# Nanobody replacements at the interface with a PqqD family protein

A phenylalanine on a helix is the only aromatic residue in this binding site on the GeoRSP system PqqD family protein from Desulfuromonadia. The binder is a nanobody (VHH). Every structure and binding effect described here is a computational prediction, not a measurement.

Target sequence: MKKVFRNPDVMWREEEDSLLEASAGLEKGNDVTEVGTSLLFSDGIMITLNLMGTEIWKICDGRTVEEIIDSLLADFEVERAVLSQDVHSFLQDLEQKGFIFYG

Starting nanobody: QVQLQESGGGLVQAGGSLRLSCAASERLSSFDLMGWYRQAPGKEREFVATISRGGTIKYADSVKGRFTISRDNAKNTVYLQMNSLKPEDTAVYYCAALRRGKRGDTTYWGQGTQVTVSS

Here is the predicted structure of the unmutated complex.
């Protein structure tokens, strides 16, 4: 049971206006996957995350992958099996880039 | 991981030409977009030119007609031909490569190469 931590050396910020736009679009049922809501930067790698990516990133705070999935299911309408695959793949990608680590 | 290495910068007189190169550690087709940005002292990094995987090219208005972006897929290299250079083109030029993802996009940056245009 792996705990997920943000690498503290990563610089990041939320794009407040973009976050408001994406949240409003989601409430209307719009596809907001192309709207970037946060920016992460480390070692010459910049990641612009959409709404769900930003939420996953923000809750990489020592909780387990299953706890991350549970939290997202409370806020997003998505099937658990699909979400679980996406979360594991996304976290693996972030870990390979040095943006998170497992404990 | 992905590495981008710029070369070809230097000192040149106004009206002169330079060709920048950006060698990528992966096939260029693995990226959705590649391009050049520049940053002058005390200013924000600004867009110069991009080329998409499919070959769509865009230029900043300030460089149209003077700069040409191109690529050589066999050499994993993107180029910026800079003609009719002006002192205002003085900046550090950065190569960038973008890869799109489901939860966000990743942009890889090179270390930059200095271009100095003297009057």

Numbering is sequential along each chain and follows no antibody scheme. In the starting design, the first running best, CDR3 lies along a target strand. Binder residues 103, 105, 107 and framework Trp109 form backbone hydrogen bonds with target Asn50, Thr48, Met46 and Gly44, respectively.

## CDR3 and the neighbouring CDR1

The first mutant, Arg100Ser, replaces a CDR3 arginine that has no stable contact with the target. It is predicted to diminish binding. No reliable bound pose emerges, so the arginine may act indirectly, perhaps through loop shape or charge.

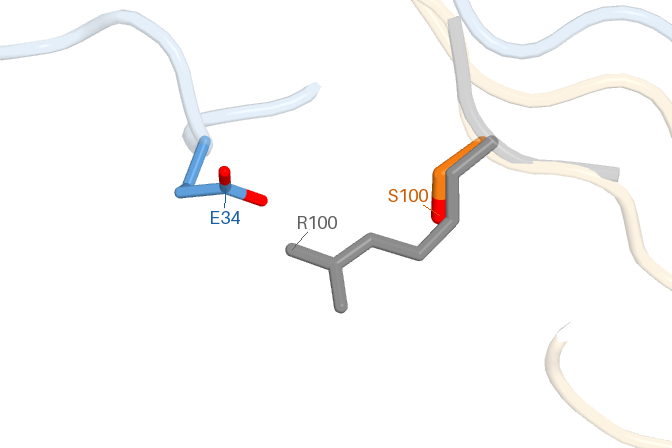
Arg100Ser is shown with target Glu34, with the old side chain gray, the new one orange and target residues blue. Each close-up shows one of several predicted models, with close polar atoms joined by dashes; some don't hold up in repeat predictions, and the text doesn't count them.

Arg100Lys + Asp105Gly + Tyr108Pro changes the same arginine, the aspartate paired with target Thr48 and the tyrosine resting on target Ile45. The combination is expected to hurt binding greatly, and its placement is uncertain. Glycine adds flexibility and proline lacks a backbone NH, so either could disturb strand pairing.

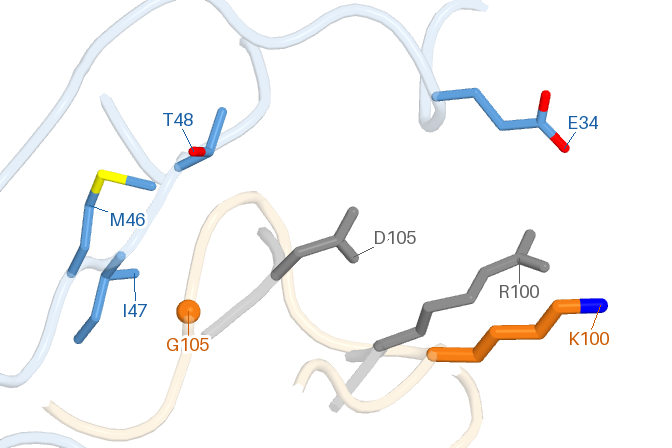
Asp105Gly and Arg100Lys are laid onto the earlier pose, with target Glu34, Met46, Ile47 and Thr48.

Leu33Glu + Arg103Val + Tyr108Trp alters a CDR1 leucine with no lasting contact, the tyrosine on target Ile45, and an arginine that lies against target Met52, Gly53 and Phe90 and forms a salt bridge with Asp86. This mutant is predicted to boost binding and becomes the running best. Val103 keeps all but the salt bridge, Trp108 additionally reaches target Lys97, and Glu33 gains no partner. The larger indole may contribute, but this mutant cannot separate the three effects.

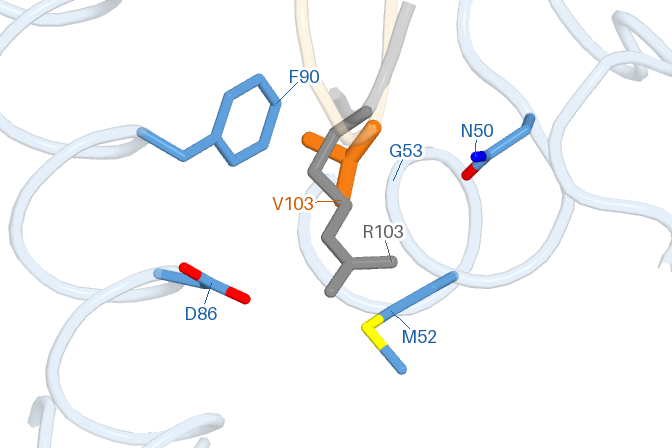
Arg103Val is shown with target Asn50, Met52, Gly53, Asp86 and Phe90.

## Where the target strand meets the helices

Val103Trp + Gly104Arg + Thr106Pro replaces that valine, a glycine grazing target residues 48–50, and a threonine that contacts target Ile47 and hydrogen-bonds to Lys97. It is predicted to diminish binding sharply. With no dependable pose, crowding and a distorted backbone are only possible explanations.

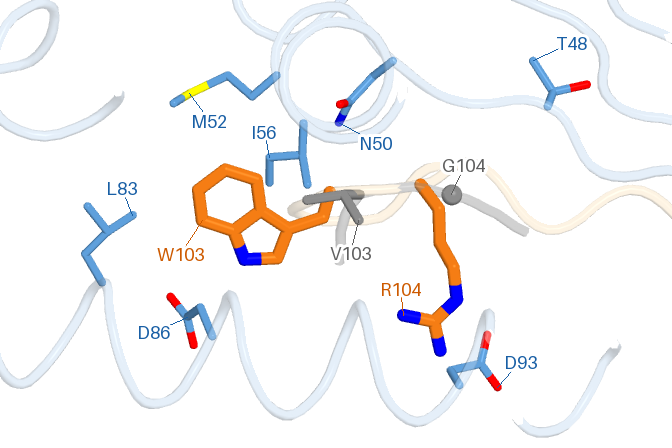
Val103Trp and Gly104Arg appear with target residues including Asn50, Ile56, Asp86 and Asp93.

Gly104Leu changes only the glycine beside target Thr48, Leu49 and Asn50. The replacement is expected to hurt binding. Leucine reaches target Ile47, Leu49, Phe90 and Leu94, but binder Val103 loses its packing against target Met52 and Gly53. The added side chain apparently displaces its neighbour.

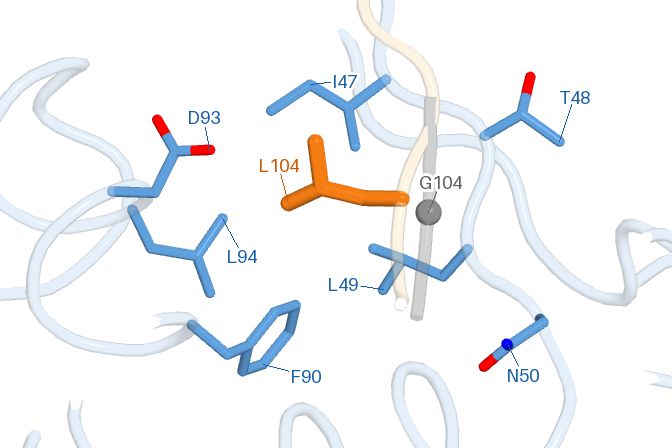
Gly104Leu is shown with target residues including Ile47, Leu49, Phe90 and Leu94.

Val103Asn + Gly104Tyr + Thr106His again changes the valine on target Phe90, the adjacent glycine and the threonine bonded to target Lys97. These are expected to hurt binding severely, and no convincing complex results. A polar amide may suit the nonpolar patch poorly, and the two rings may lack room.

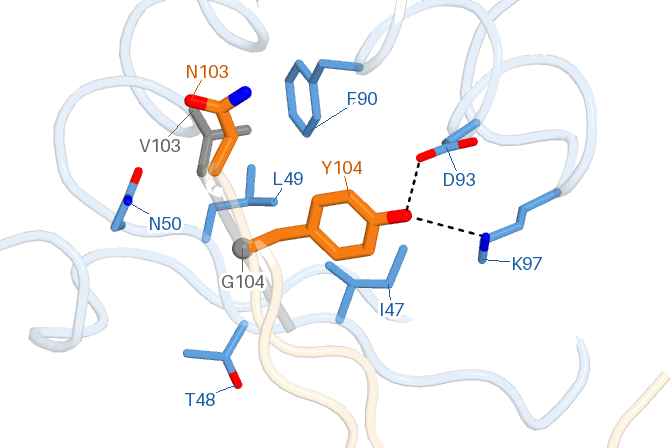
Val103Asn and Gly104Tyr appear with target residues including Ile47, Asn50, Phe90 and Lys97.

## The strand and its periphery

Thr107Val replaces a threonine that lies against target Met46 and pairs with its backbone. It is expected to help binding and is carried into the running best. Valine keeps both contacts. Exchanging a hydroxyl for a methyl preserves the branched, strand-favoring shape and probably suits the nonpolar methionine better.

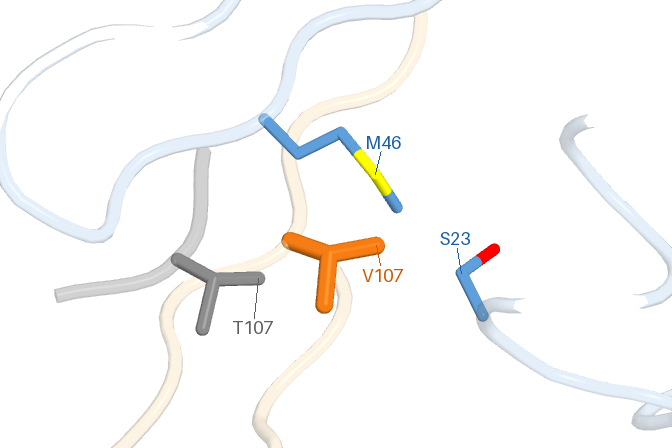
Thr107Val is shown with target Ser23 and Met46.

Leu98Asn affects a CDR3 leucine with no persistent target contact. The change is predicted to diminish binding. Asparagine has no partner either, so the contacts offer no explanation, although the leucine may support the loop internally.

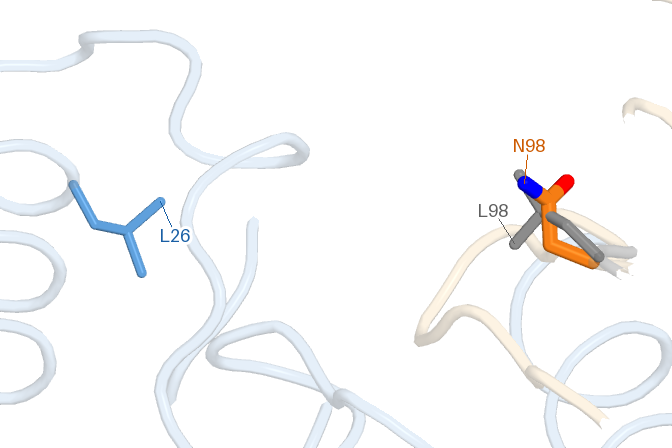
Leu98Asn is shown with target Leu26.

In Lys102His + Val103Met + Thr106His, the outgoing lysine forms a salt bridge with target Asp86, the valine meets Phe90 and the threonine bonds to Lys97. The set is predicted to diminish binding greatly. Its pose is unreliable, and loss of the charge pair is one of several possible causes.

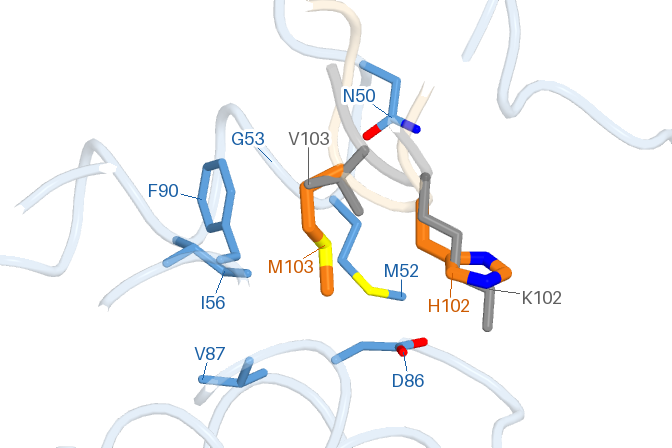
Val103Met and Lys102His appear with target residues including Asn50, Met52, Asp86 and Phe90.

Glu33Asp shortens a CDR1 side chain that has no steady partner on the target. Predicted binding is essentially unchanged, and the running best keeps glutamate. Aspartate likewise makes no lasting contact, which may explain why the two acids behave alike.

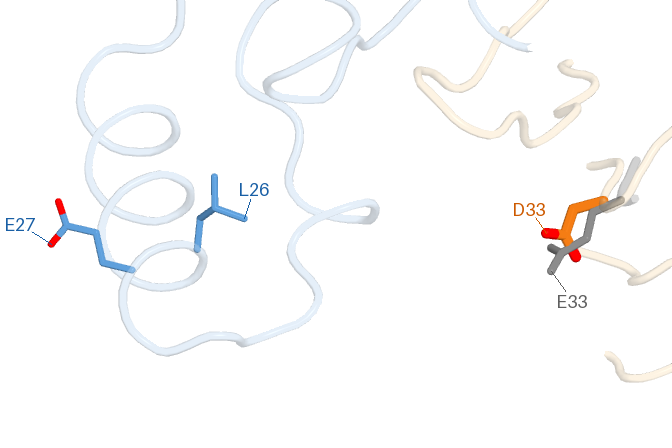
Glu33Asp is shown with target Leu26 and Glu27.

Glu33Tyr + Arg100Asn + Val107Met changes two residues lacking stable contacts and the valine on target Met46. Together they are expected to hurt binding badly. Tyr33 nevertheless meets target Leu26 and Glu27, Asn100 brushes Glu27, and Met107 adds target Ala22 and Leu26 while retaining Met46. These gains do not explain the result, though removal of Arg100, unfavorable in the first mutant, may contribute.

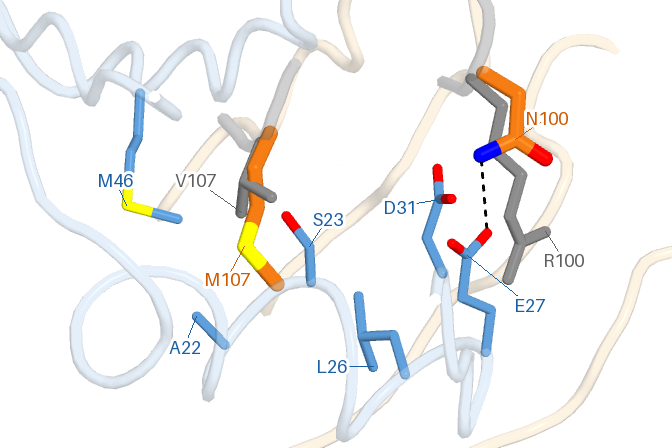
Val107Met and Arg100Asn appear with target residues including Ala22, Leu26, Glu27 and Met46.

## Around target Lys97 and the base of CDR3

Trp108Ser removes the indole lying against target Ile45 and Lys97. This single replacement is predicted to diminish binding steeply, and the nanobody can no longer be placed with confidence. Serine is presumably too small and polar to cover the isoleucine and the lysine's aliphatic stem.

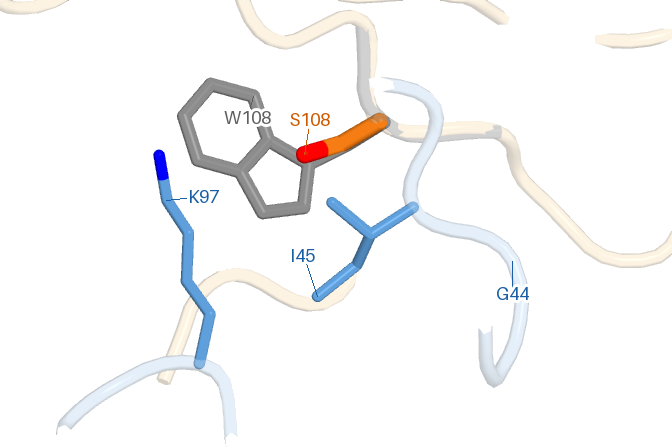
Trp108Ser is laid onto the earlier pose, with target Gly44, Ile45 and Lys97.

Leu98Ile exchanges the leucine, which has no steady target contact, for its isomer. Binding is expected to stay about the same, so leucine remains. Isoleucine gains no contact and may provide similar aliphatic support within the nanobody, which asparagine would not.

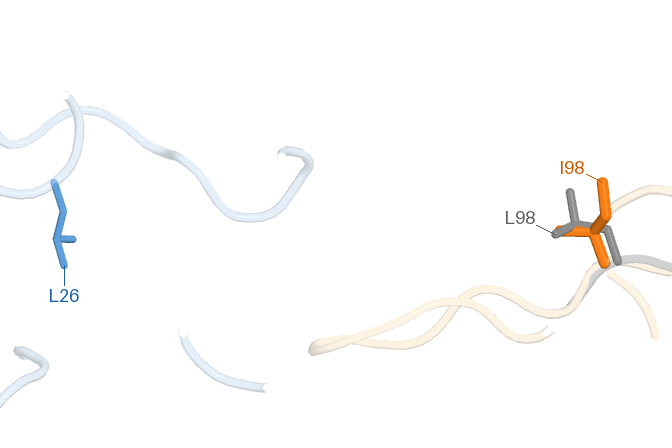
Leu98Ile is shown with target Leu26.

Glu33Asp + Leu98Phe + Trp108Tyr alters two positions without stable contacts and the tryptophan on target Ile45 and Lys97. The mutant is expected to hurt binding greatly. Tyr108 keeps Ile45 but loses Lys97, while Asp33 and Phe98 find no target partner. Because Glu33Asp is neutral alone, the smaller ring at 108, the bulk at 98, or both are the likelier causes.

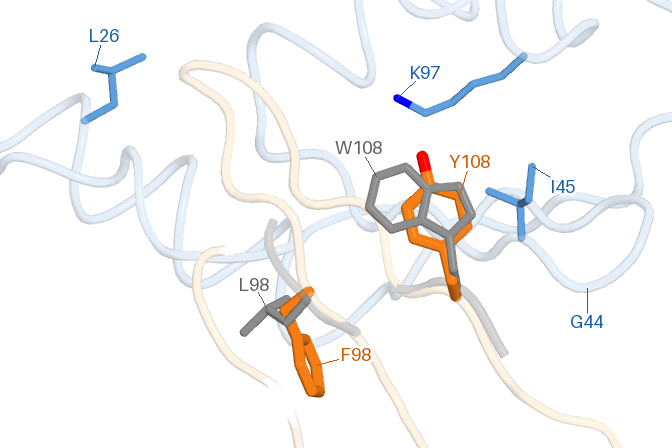
Trp108Tyr and Leu98Phe appear with target Leu26, Gly44, Ile45 and Lys97.

Thr106His, now on its own, replaces the threonine that touches target Ile47 and Lys97 and hydrogen-bonds to the latter. It is predicted to diminish binding strongly, with no trustworthy pose. An imidazole probably cannot reproduce threonine's compact fit, and this replacement could account for much of the loss in the two earlier mutants containing it.

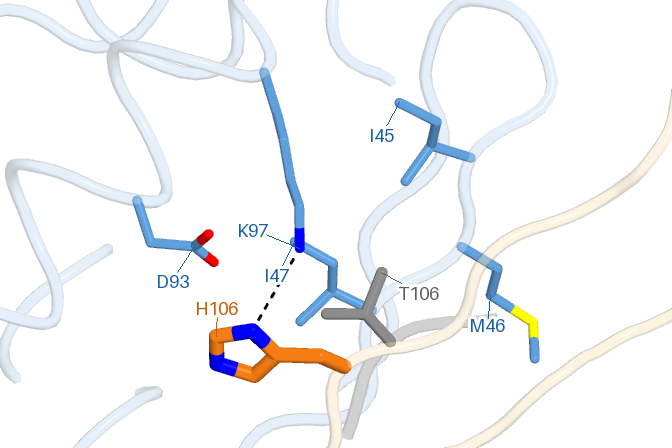
Thr106His is shown with target Ile45, Met46, Ile47, Asp93 and Lys97.

## The helices around target Phe90

Val103Tyr replaces the valine against target Met52, Gly53 and Phe90. It is predicted to boost binding greatly and joins the running best. Tyrosine retains those contacts and the backbone bond to target Asn50, and adds Ile56, Asp86 and Val87. Its ring appears to fill a largely nonpolar pocket between the helices that valine only partly occupies.

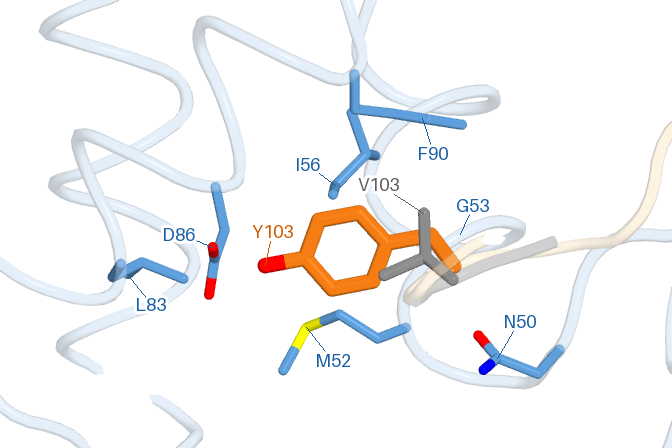
Val103Tyr is shown with target residues including Met52, Gly53, Ile56, Asp86 and Phe90.

Lys102Met + Tyr103Ile + Gly104Asn changes the lysine paired with target Asp86, the tyrosine in the pocket and the glycine beside target Leu49. The combination is expected to hurt binding severely, and its pose is uncertain. Lost charge, poorer pocket filling and crowding at 104 could each contribute.

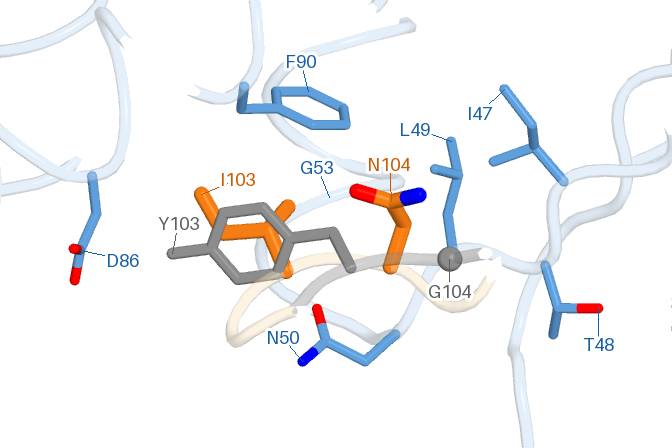
Tyr103Ile and Gly104Asn appear with target residues including Leu49, Asn50, Asp86 and Phe90.

## The whole interface

The best design overall carries Leu33Glu + Arg103Tyr + Thr107Val + Tyr108Trp. Its interface is confidently modelled, and it is predicted to bind far better than the starting nanobody.

Final nanobody: QVQLQESGGGLVQAGGSLRLSCAASERLSSFDEMGWYRQAPGKEREFVATISRGGTIKYADSVKGRFTISRDNAKNTVYLQMNSLKPEDTAVYYCAALRRGKYGDTVWWGQGTQVTVSS

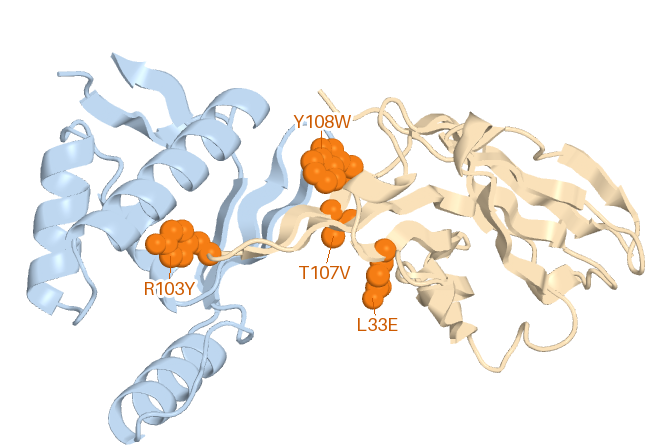
The final complex is shown with the target pale blue, the binder pale orange and side chains that differ from the start as orange spheres.

The predictions favor an extended CDR3 that pairs with the target backbone from Gly44 to Asn50. Along it, they favor tyrosine at binder position 103 for the pocket by target Phe90, a compact nonpolar valine at 107 against Met46, and a broad tryptophan at 108 across Ile45 and Lys97. Binder Thr106 supplies a small hydrogen-bonding side chain for target Lys97. Binder Lys102 pairs with target Asp86, although its contribution is never isolated.

The predictions also favor keeping binder Gly104, Arg100 and an aliphatic residue at 98, despite their scant contacts. They argue against bulk at 104, histidine at 106, a small polar residue at 108 and, less certainly, proline in the paired strand. Added contacts are not enough, particularly when they come at the cost of packing at position 103.